# Variants of a minibinder against a bacterial acetyltransferase

The target was the bacterial L-methionine sulfoximine/L-methionine sulfone acetyltransferase.

Target sequence: MLLRDATQADLPAILAIFNDVIATSNAIYTETPATLEDRTAWFALRATQGYPVLVADDDGQVAGFASFGDFRPYPGYRHTVEHSVHIHRDWRGKGLGSLLTEALCERAAAIGKHVMVGAIDGANAGSIRMHEKLGFKEVGRMPEAAIKRGQWLDLVLMQRWLEAPGTVRND

Starting binder sequence: SELEALQLYLSVLIEQAAKLKEEIQQVKEEGDGEYEKYMVAHLKSQLARVEKAASDTRERIAEVIANA

The structures and binding effects described here, however reasonable they look, were all computed rather than measured.

## 1. Y9L

The first candidate carried Y9L on the binder's first helix, where the tyrosine lay against Q8, T40, F43 and A44 of the target. It was strongly disfavored by the calculation, and the starting design remained the parent sequence. The binder could no longer be placed reliably on the target. Leucine is hydrophobic too, but it probably lacked the reach and flat face needed to cover this patch.

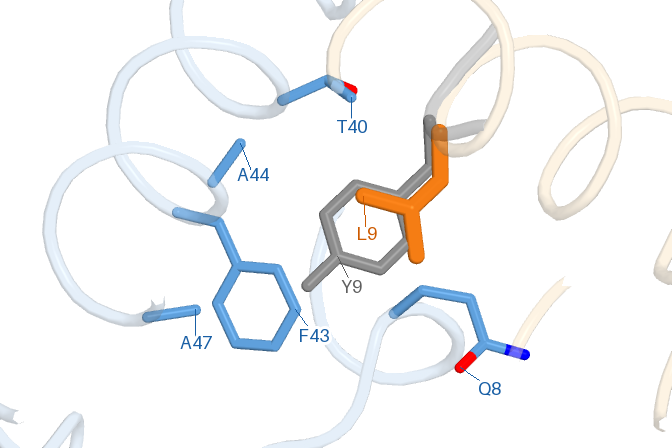
Binder mutation Y9L, with the old side chain in gray, the new one in orange, and target residues Q8, T40, F43, A44 and A47 in blue. Only one of the repeated predictions is pictured each time, with dashes for its possible hydrogen bonds; a bond that most other predictions lack is treated as absent in the text.

## 2. L6F

One turn earlier on the same helix, L6F replaced a leucine that rested on the target's Q8. By the score, this candidate was far inferior to the parent sequence. No dependable binding arrangement emerged, so I could only infer that a rigid ring fitted beside Q8 less readily than the smaller, branched leucine.

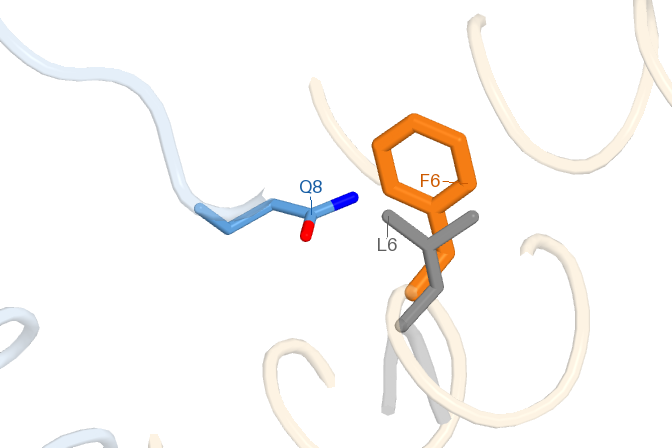
Binder mutation L6F beside target Q8.

## 3. Y9W

Y9W put a larger aromatic group in place of the binder tyrosine that met target Q8, T40, F43 and A44. The calculation disfavored it heavily, and the tyrosine stayed. The modelled complex was again uncertain. Taken with Y9L, this suggested that neither hydrophobicity nor aromaticity was enough, and that the site suited the particular outline of tyrosine, perhaps including its hydroxyl.

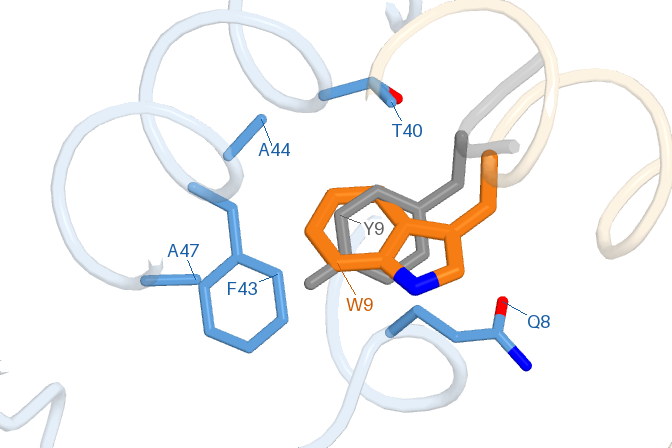
Binder mutation Y9W with target Q8, T40, F43, A44 and A47.

## 4. L20F

Farther along the binder's first helix, L20F enlarged a leucine that only grazed target T48. The result was much inferior by the score and was set aside. The binder had no well-defined position, which such a marginal contact did not explain. The ring may have disturbed packing between the binder's own helices.

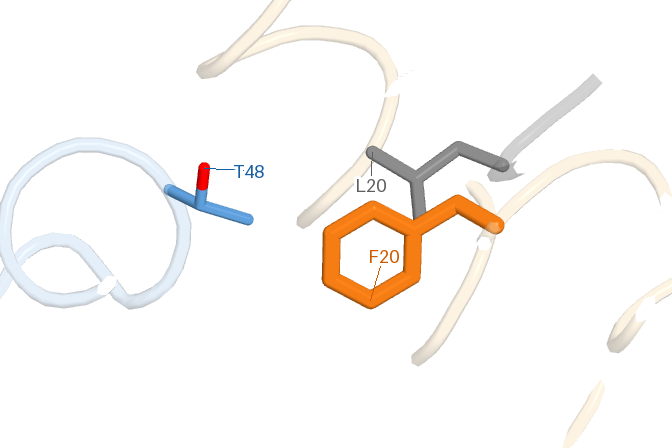
Binder mutation L20F near target T48.

## 5. R49K

On the binder's second helix, R49 made a hydrogen bond to the backbone of target T48 and leaned on target Q49 and G50, where a helix gives way to a loop. R49K exchanged it for another basic residue. This candidate was sharply disfavored by the calculation and gave no trustworthy complex. Positive charge alone seemed insufficient, perhaps because lysine's small amino group cannot reproduce the broad surface and bonding geometry of arginine's guanidinium.

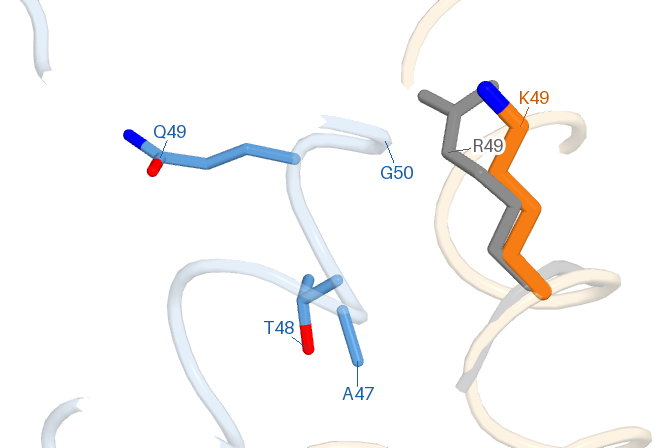
Binder mutation R49K, laid onto the parent sequence's pose, with target A47, T48, Q49 and G50.

## 6. Y38R and R49M

This candidate combined two mutations on the second helix. Y38R replaced a tyrosine touching D171, the target's last residue, while R49M replaced the arginine at target T48, Q49 and G50. The pair proved far inferior by the score, and neither was kept. With the docking unresolved, there was no evidence of a salt bridge from the new arginine to D171. Losing binder R49 could have been enough to account for the result, but the two effects were not separated.

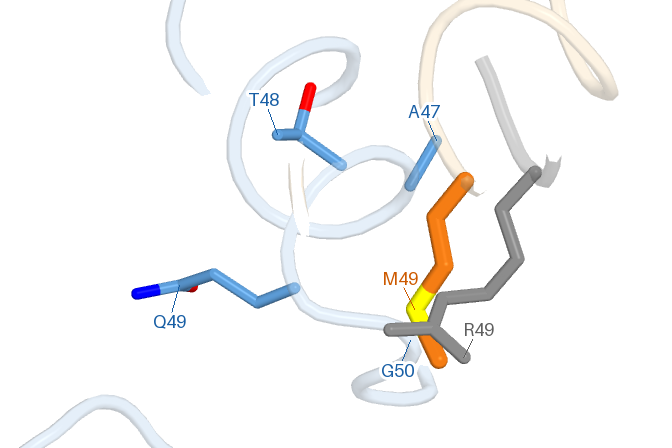
Binder mutation R49M with target A47, T48, Q49 and G50.

## 7. I14E

I14E introduced an acidic side chain on the first helix, replacing an isoleucine that had no consistent contact with the target. The calculation favored this candidate, and it became the parent sequence. The glutamate made no lasting contact either, so the interface offered no direct explanation. Glutamate suits a helix better than the β-branched isoleucine and is comfortable in water, so it may have steadied the binder itself.

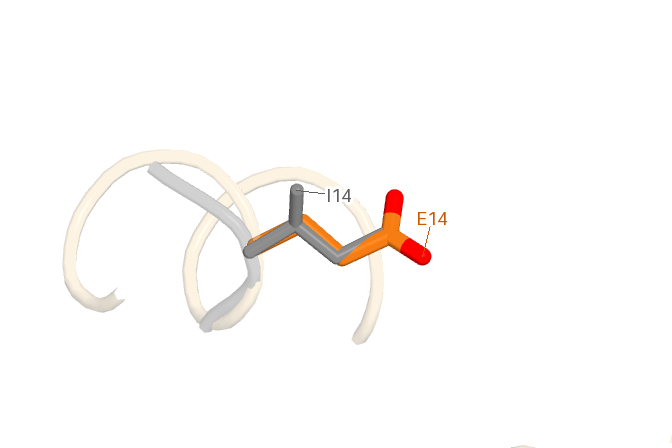
Binder mutation I14E, with no target residue near enough to be drawn.

## 8. Q46E

With E14 in place, Q46E altered a second-helix glutamine that sat against target T48. This candidate was inferior by the score, so the glutamine was retained. The glutamate still lay against T48. Because the two side chains have nearly the same shape, the likely cost was a negative charge partly shielded from water, which threonine has no positive charge to offset.

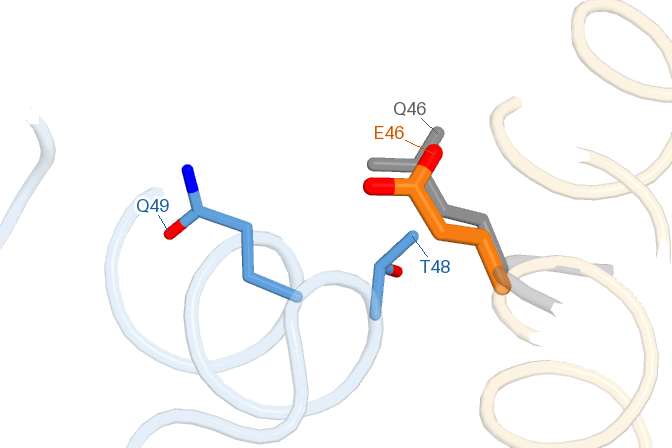
Binder mutation Q46E beside target T48 and Q49.

## 9. Q16A

Binder Q16, on the first helix, touched target A44 and formed a hydrogen bond with target T48. Q16A shortened its side chain to a methyl group. The calculation disfavored the mutation, and it was not carried forward. Alanine only brushed T48, and binder R49 also lost its packing against that threonine. In this background, the shorter side chain probably left the area around T48 too loosely covered.

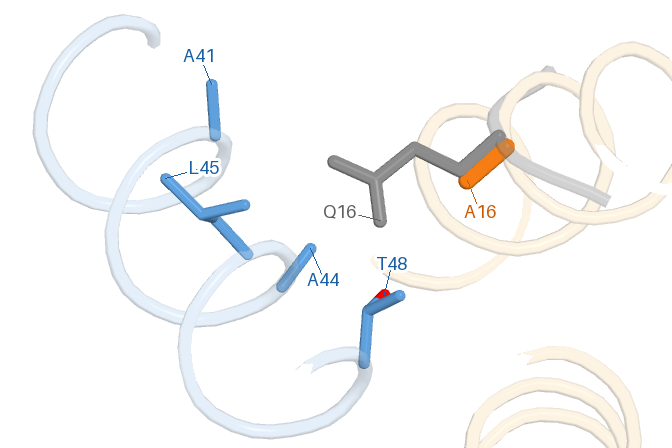
Binder mutation Q16A with target A41, A44, L45 and T48.

## 10. V12L and R49F

V12L lengthened a first-helix valine that contacted target A41. Alongside it, R49F replaced the arginine that bonded to the backbone of target T48 and lay along T48, Q49 and G50. By the score, the combination was greatly inferior to the parent sequence, and no convincing interface remained to inspect. The result agreed with the earlier replacements of binder R49, although crowding by the new leucine could also have contributed.

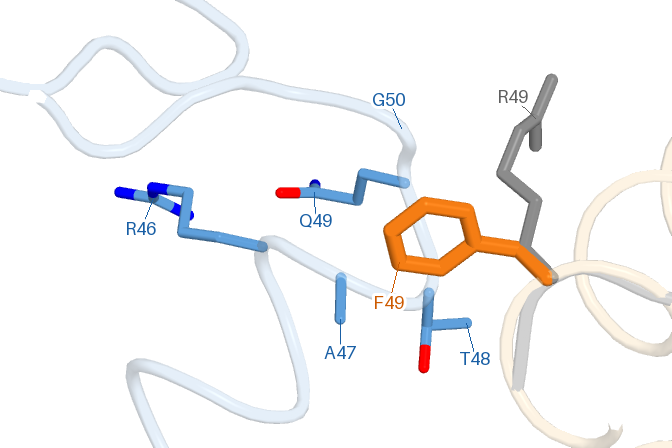
Binder mutation R49F, superposed on the parent sequence's pose, with target R46, A47, T48, Q49 and G50.

## 11. L13E

L13E placed a glutamate on the first helix where leucine had covered target A44. It was strongly disfavored by the calculation, and the binder's placement became uncertain. Alanine's methyl group offers a carboxylate nothing in return for shedding its water, which probably explained the penalty. The contrast with I14E was instructive: neighboring residues point in different directions on a helix, and of these two only position 13 consistently met the target.

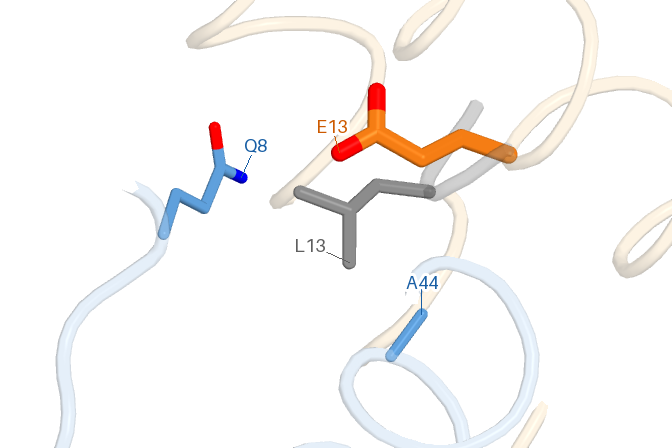
Binder mutation L13E with target Q8 and A44.

## 12. R49L

R49L, made alone, substituted leucine for the binder arginine that engaged target T48, Q49 and G50. This candidate came out far inferior by the score, leaving the parent sequence unchanged. It had no reliable bound orientation. Since lysine had kept the charge and leucine offered a nonpolar surface, with neither sufficing, arginine's combination of length and a flat polar tip seemed to matter.

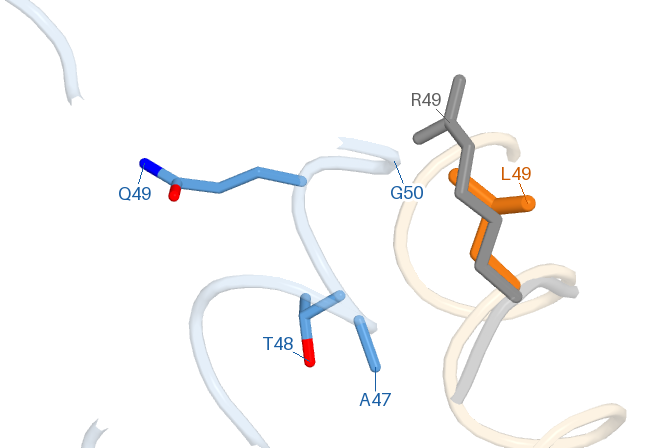
Binder mutation R49L with target A47, T48, Q49 and G50.

## 13. Q16Y and V50S

Q16Y replaced the binder glutamine that touched target A44 and hydrogen-bonded to T48. On the second helix, V50S replaced a valine that only just reached the same threonine. Together they were favored by the calculation, and both joined I14E in the parent sequence.

The new Y16 lay across target A44 and L45 and made a hydrogen bond to the backbone of A41, while binder S50 settled against target T48. The ring may have covered the nonpolar side of the target helix more fully, and the small serine may have allowed a closer approach, but this candidate alone could not apportion the credit. Binder R49 lost its hydrogen bond to the T48 backbone, suggesting that this bond was not the whole reason for the preference for arginine.

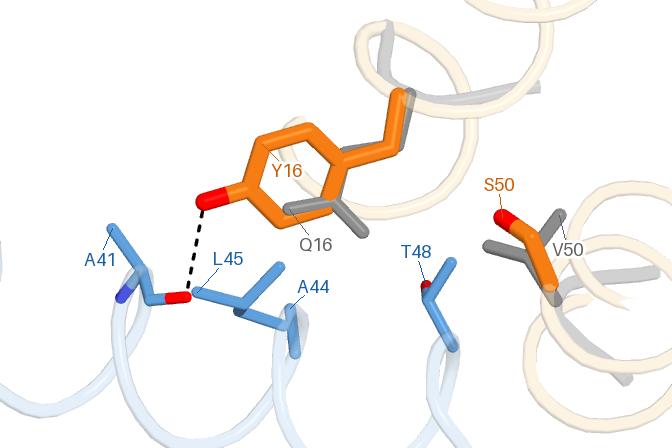
Binder mutations Q16Y and V50S with target A41, A44, L45 and T48.

## 14. A5Y and V12F

Two aromatic residues went onto the first helix: A5Y at an alanine that skimmed target Q8, and V12F at the valine now resting on target A41 and A44. The candidate was roughly level with the parent sequence by the score and was not adopted. Binder Y5 reached target P12 and L36, and binder F12 spread over target E37, T40 and A41. The wider footprint thus brought no predicted gain in binding. Either both rings were merely tolerated, or one offset the other.

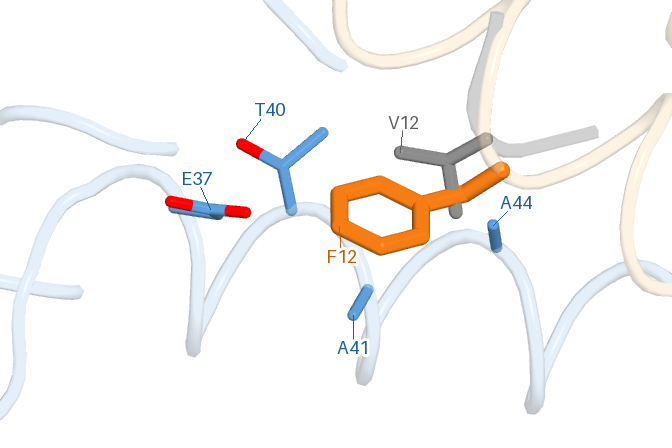
Binder mutation V12F with target E37, T40, A41 and A44.

## 15. L6K and V12E

L6K put a positive charge where binder leucine met target Q8, and V12E put a negative one where valine met target A41 and A44. The calculation disfavored this pair by a wide margin, and both were dropped. No clear binding mode was found. Glutamate would have faced two methyl groups with the target's acidic E37 nearby, and lysine may have weakened the packing at Q8, so either could have been responsible.

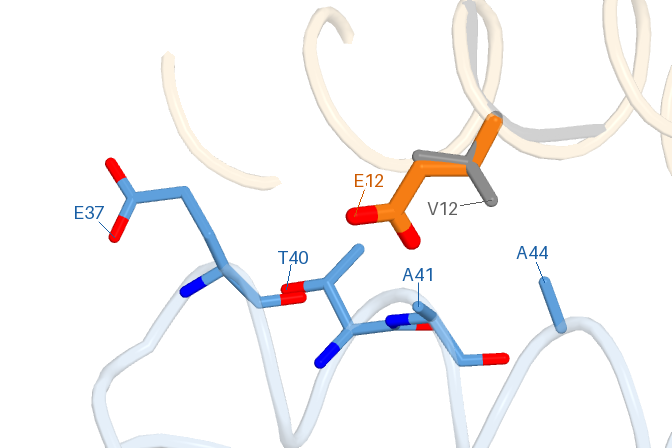
Binder mutation V12E, overlaid on the parent sequence's pose, with target E37, T40, A41 and A44.

## 16. Y16A

Y16A exchanged for alanine the binder tyrosine that bonded to the backbone of target A41 and covered A44 and L45. The calculation showed no real preference, and the parent sequence kept its tyrosine. Alanine made only glancing contact with target T48, so the ring's interactions appeared dispensable.

This candidate differed from the Q16A candidate only in having serine rather than valine at binder position 50. With valine, the alanine variant had fallen below the earlier parent sequence, whereas with serine it matched the improved one. That pointed indirectly to V50S as the more useful half of the Q16Y and V50S pair.

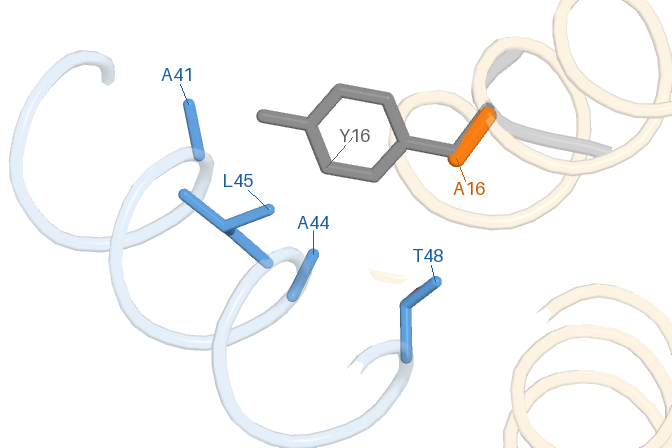
Binder mutation Y16A with target A41, A44, L45 and T48.

## 17. L6Q

L6Q gave the binder a neutral, polar side chain in place of the leucine lying against target Q8. It was inferior by the score, and the leucine stayed. The glutamine did form a hydrogen bond to Q8, but such a bond competes with water and probably did not repay the lost packing. Together with L6F, this suggested a preference for a medium-sized aliphatic residue.

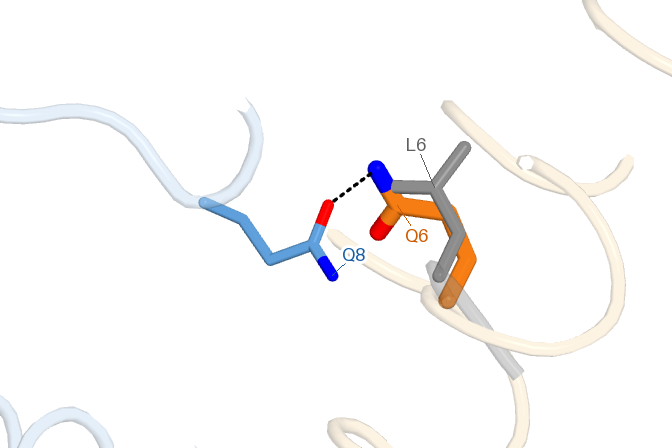
Binder mutation L6Q beside target Q8.

## The best design and what the target favored

The best design was candidate 13, carrying I14E, Q16Y and V50S. It was far superior to the starting design by the score, and its interface was predicted with confidence.

Final binder sequence: SELEALQLYLSVLEEYAAKLKEEIQQVKEEGDGEYEKYMVAHLKSQLARSEKAASDTRERIAEVIANA

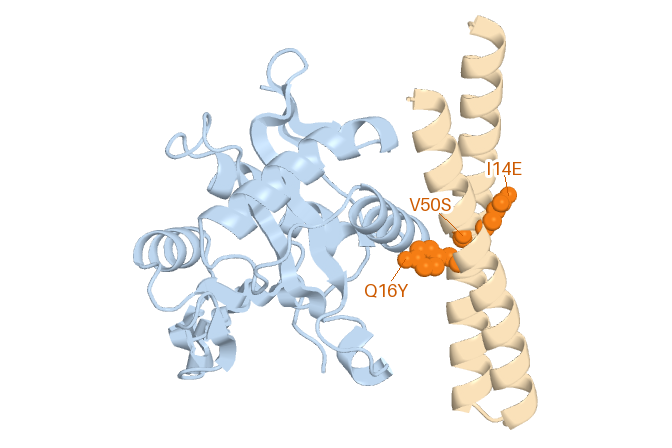
The whole final complex, with the target in pale blue, the binder in pale orange, and the side chains that differ from the start as orange spheres.

The predictions favored a largely nonpolar binder face laid along the target helix that bears E37, T40, A41 and A44. On the binder's first helix, this meant tyrosine at position 9, reaching from target Q8 to F43 and A44, with leucines at positions 6 and 13 covering target Q8 and A44 respectively. Valine sufficed at binder position 12, where phenylalanine was tolerated alongside A5Y. Tyrosine fitted at position 16, although alanine did about as well once binder S50 was present.

At the end of that target helix, around T48, Q49 and G50, the predictions favored arginine at binder position 49, neutral glutamine over glutamate at 46, and probably a small serine at 50. In the final model, binder L8 also contacted target E37 and T40, while binder Y35 and Y38 met target P75 and R78 respectively, but none of these was tested alone.

The calculations argued against replacing binder Y9 or R49, enlarging L6 or L20 to phenylalanine, trading L6 for a polar residue, or setting a carboxylate against the target's alanines or T48. Added charge was favored only at binder position 14, away from the interface, and a new hydrogen bond or a broader contact did not by itself mean stronger predicted binding.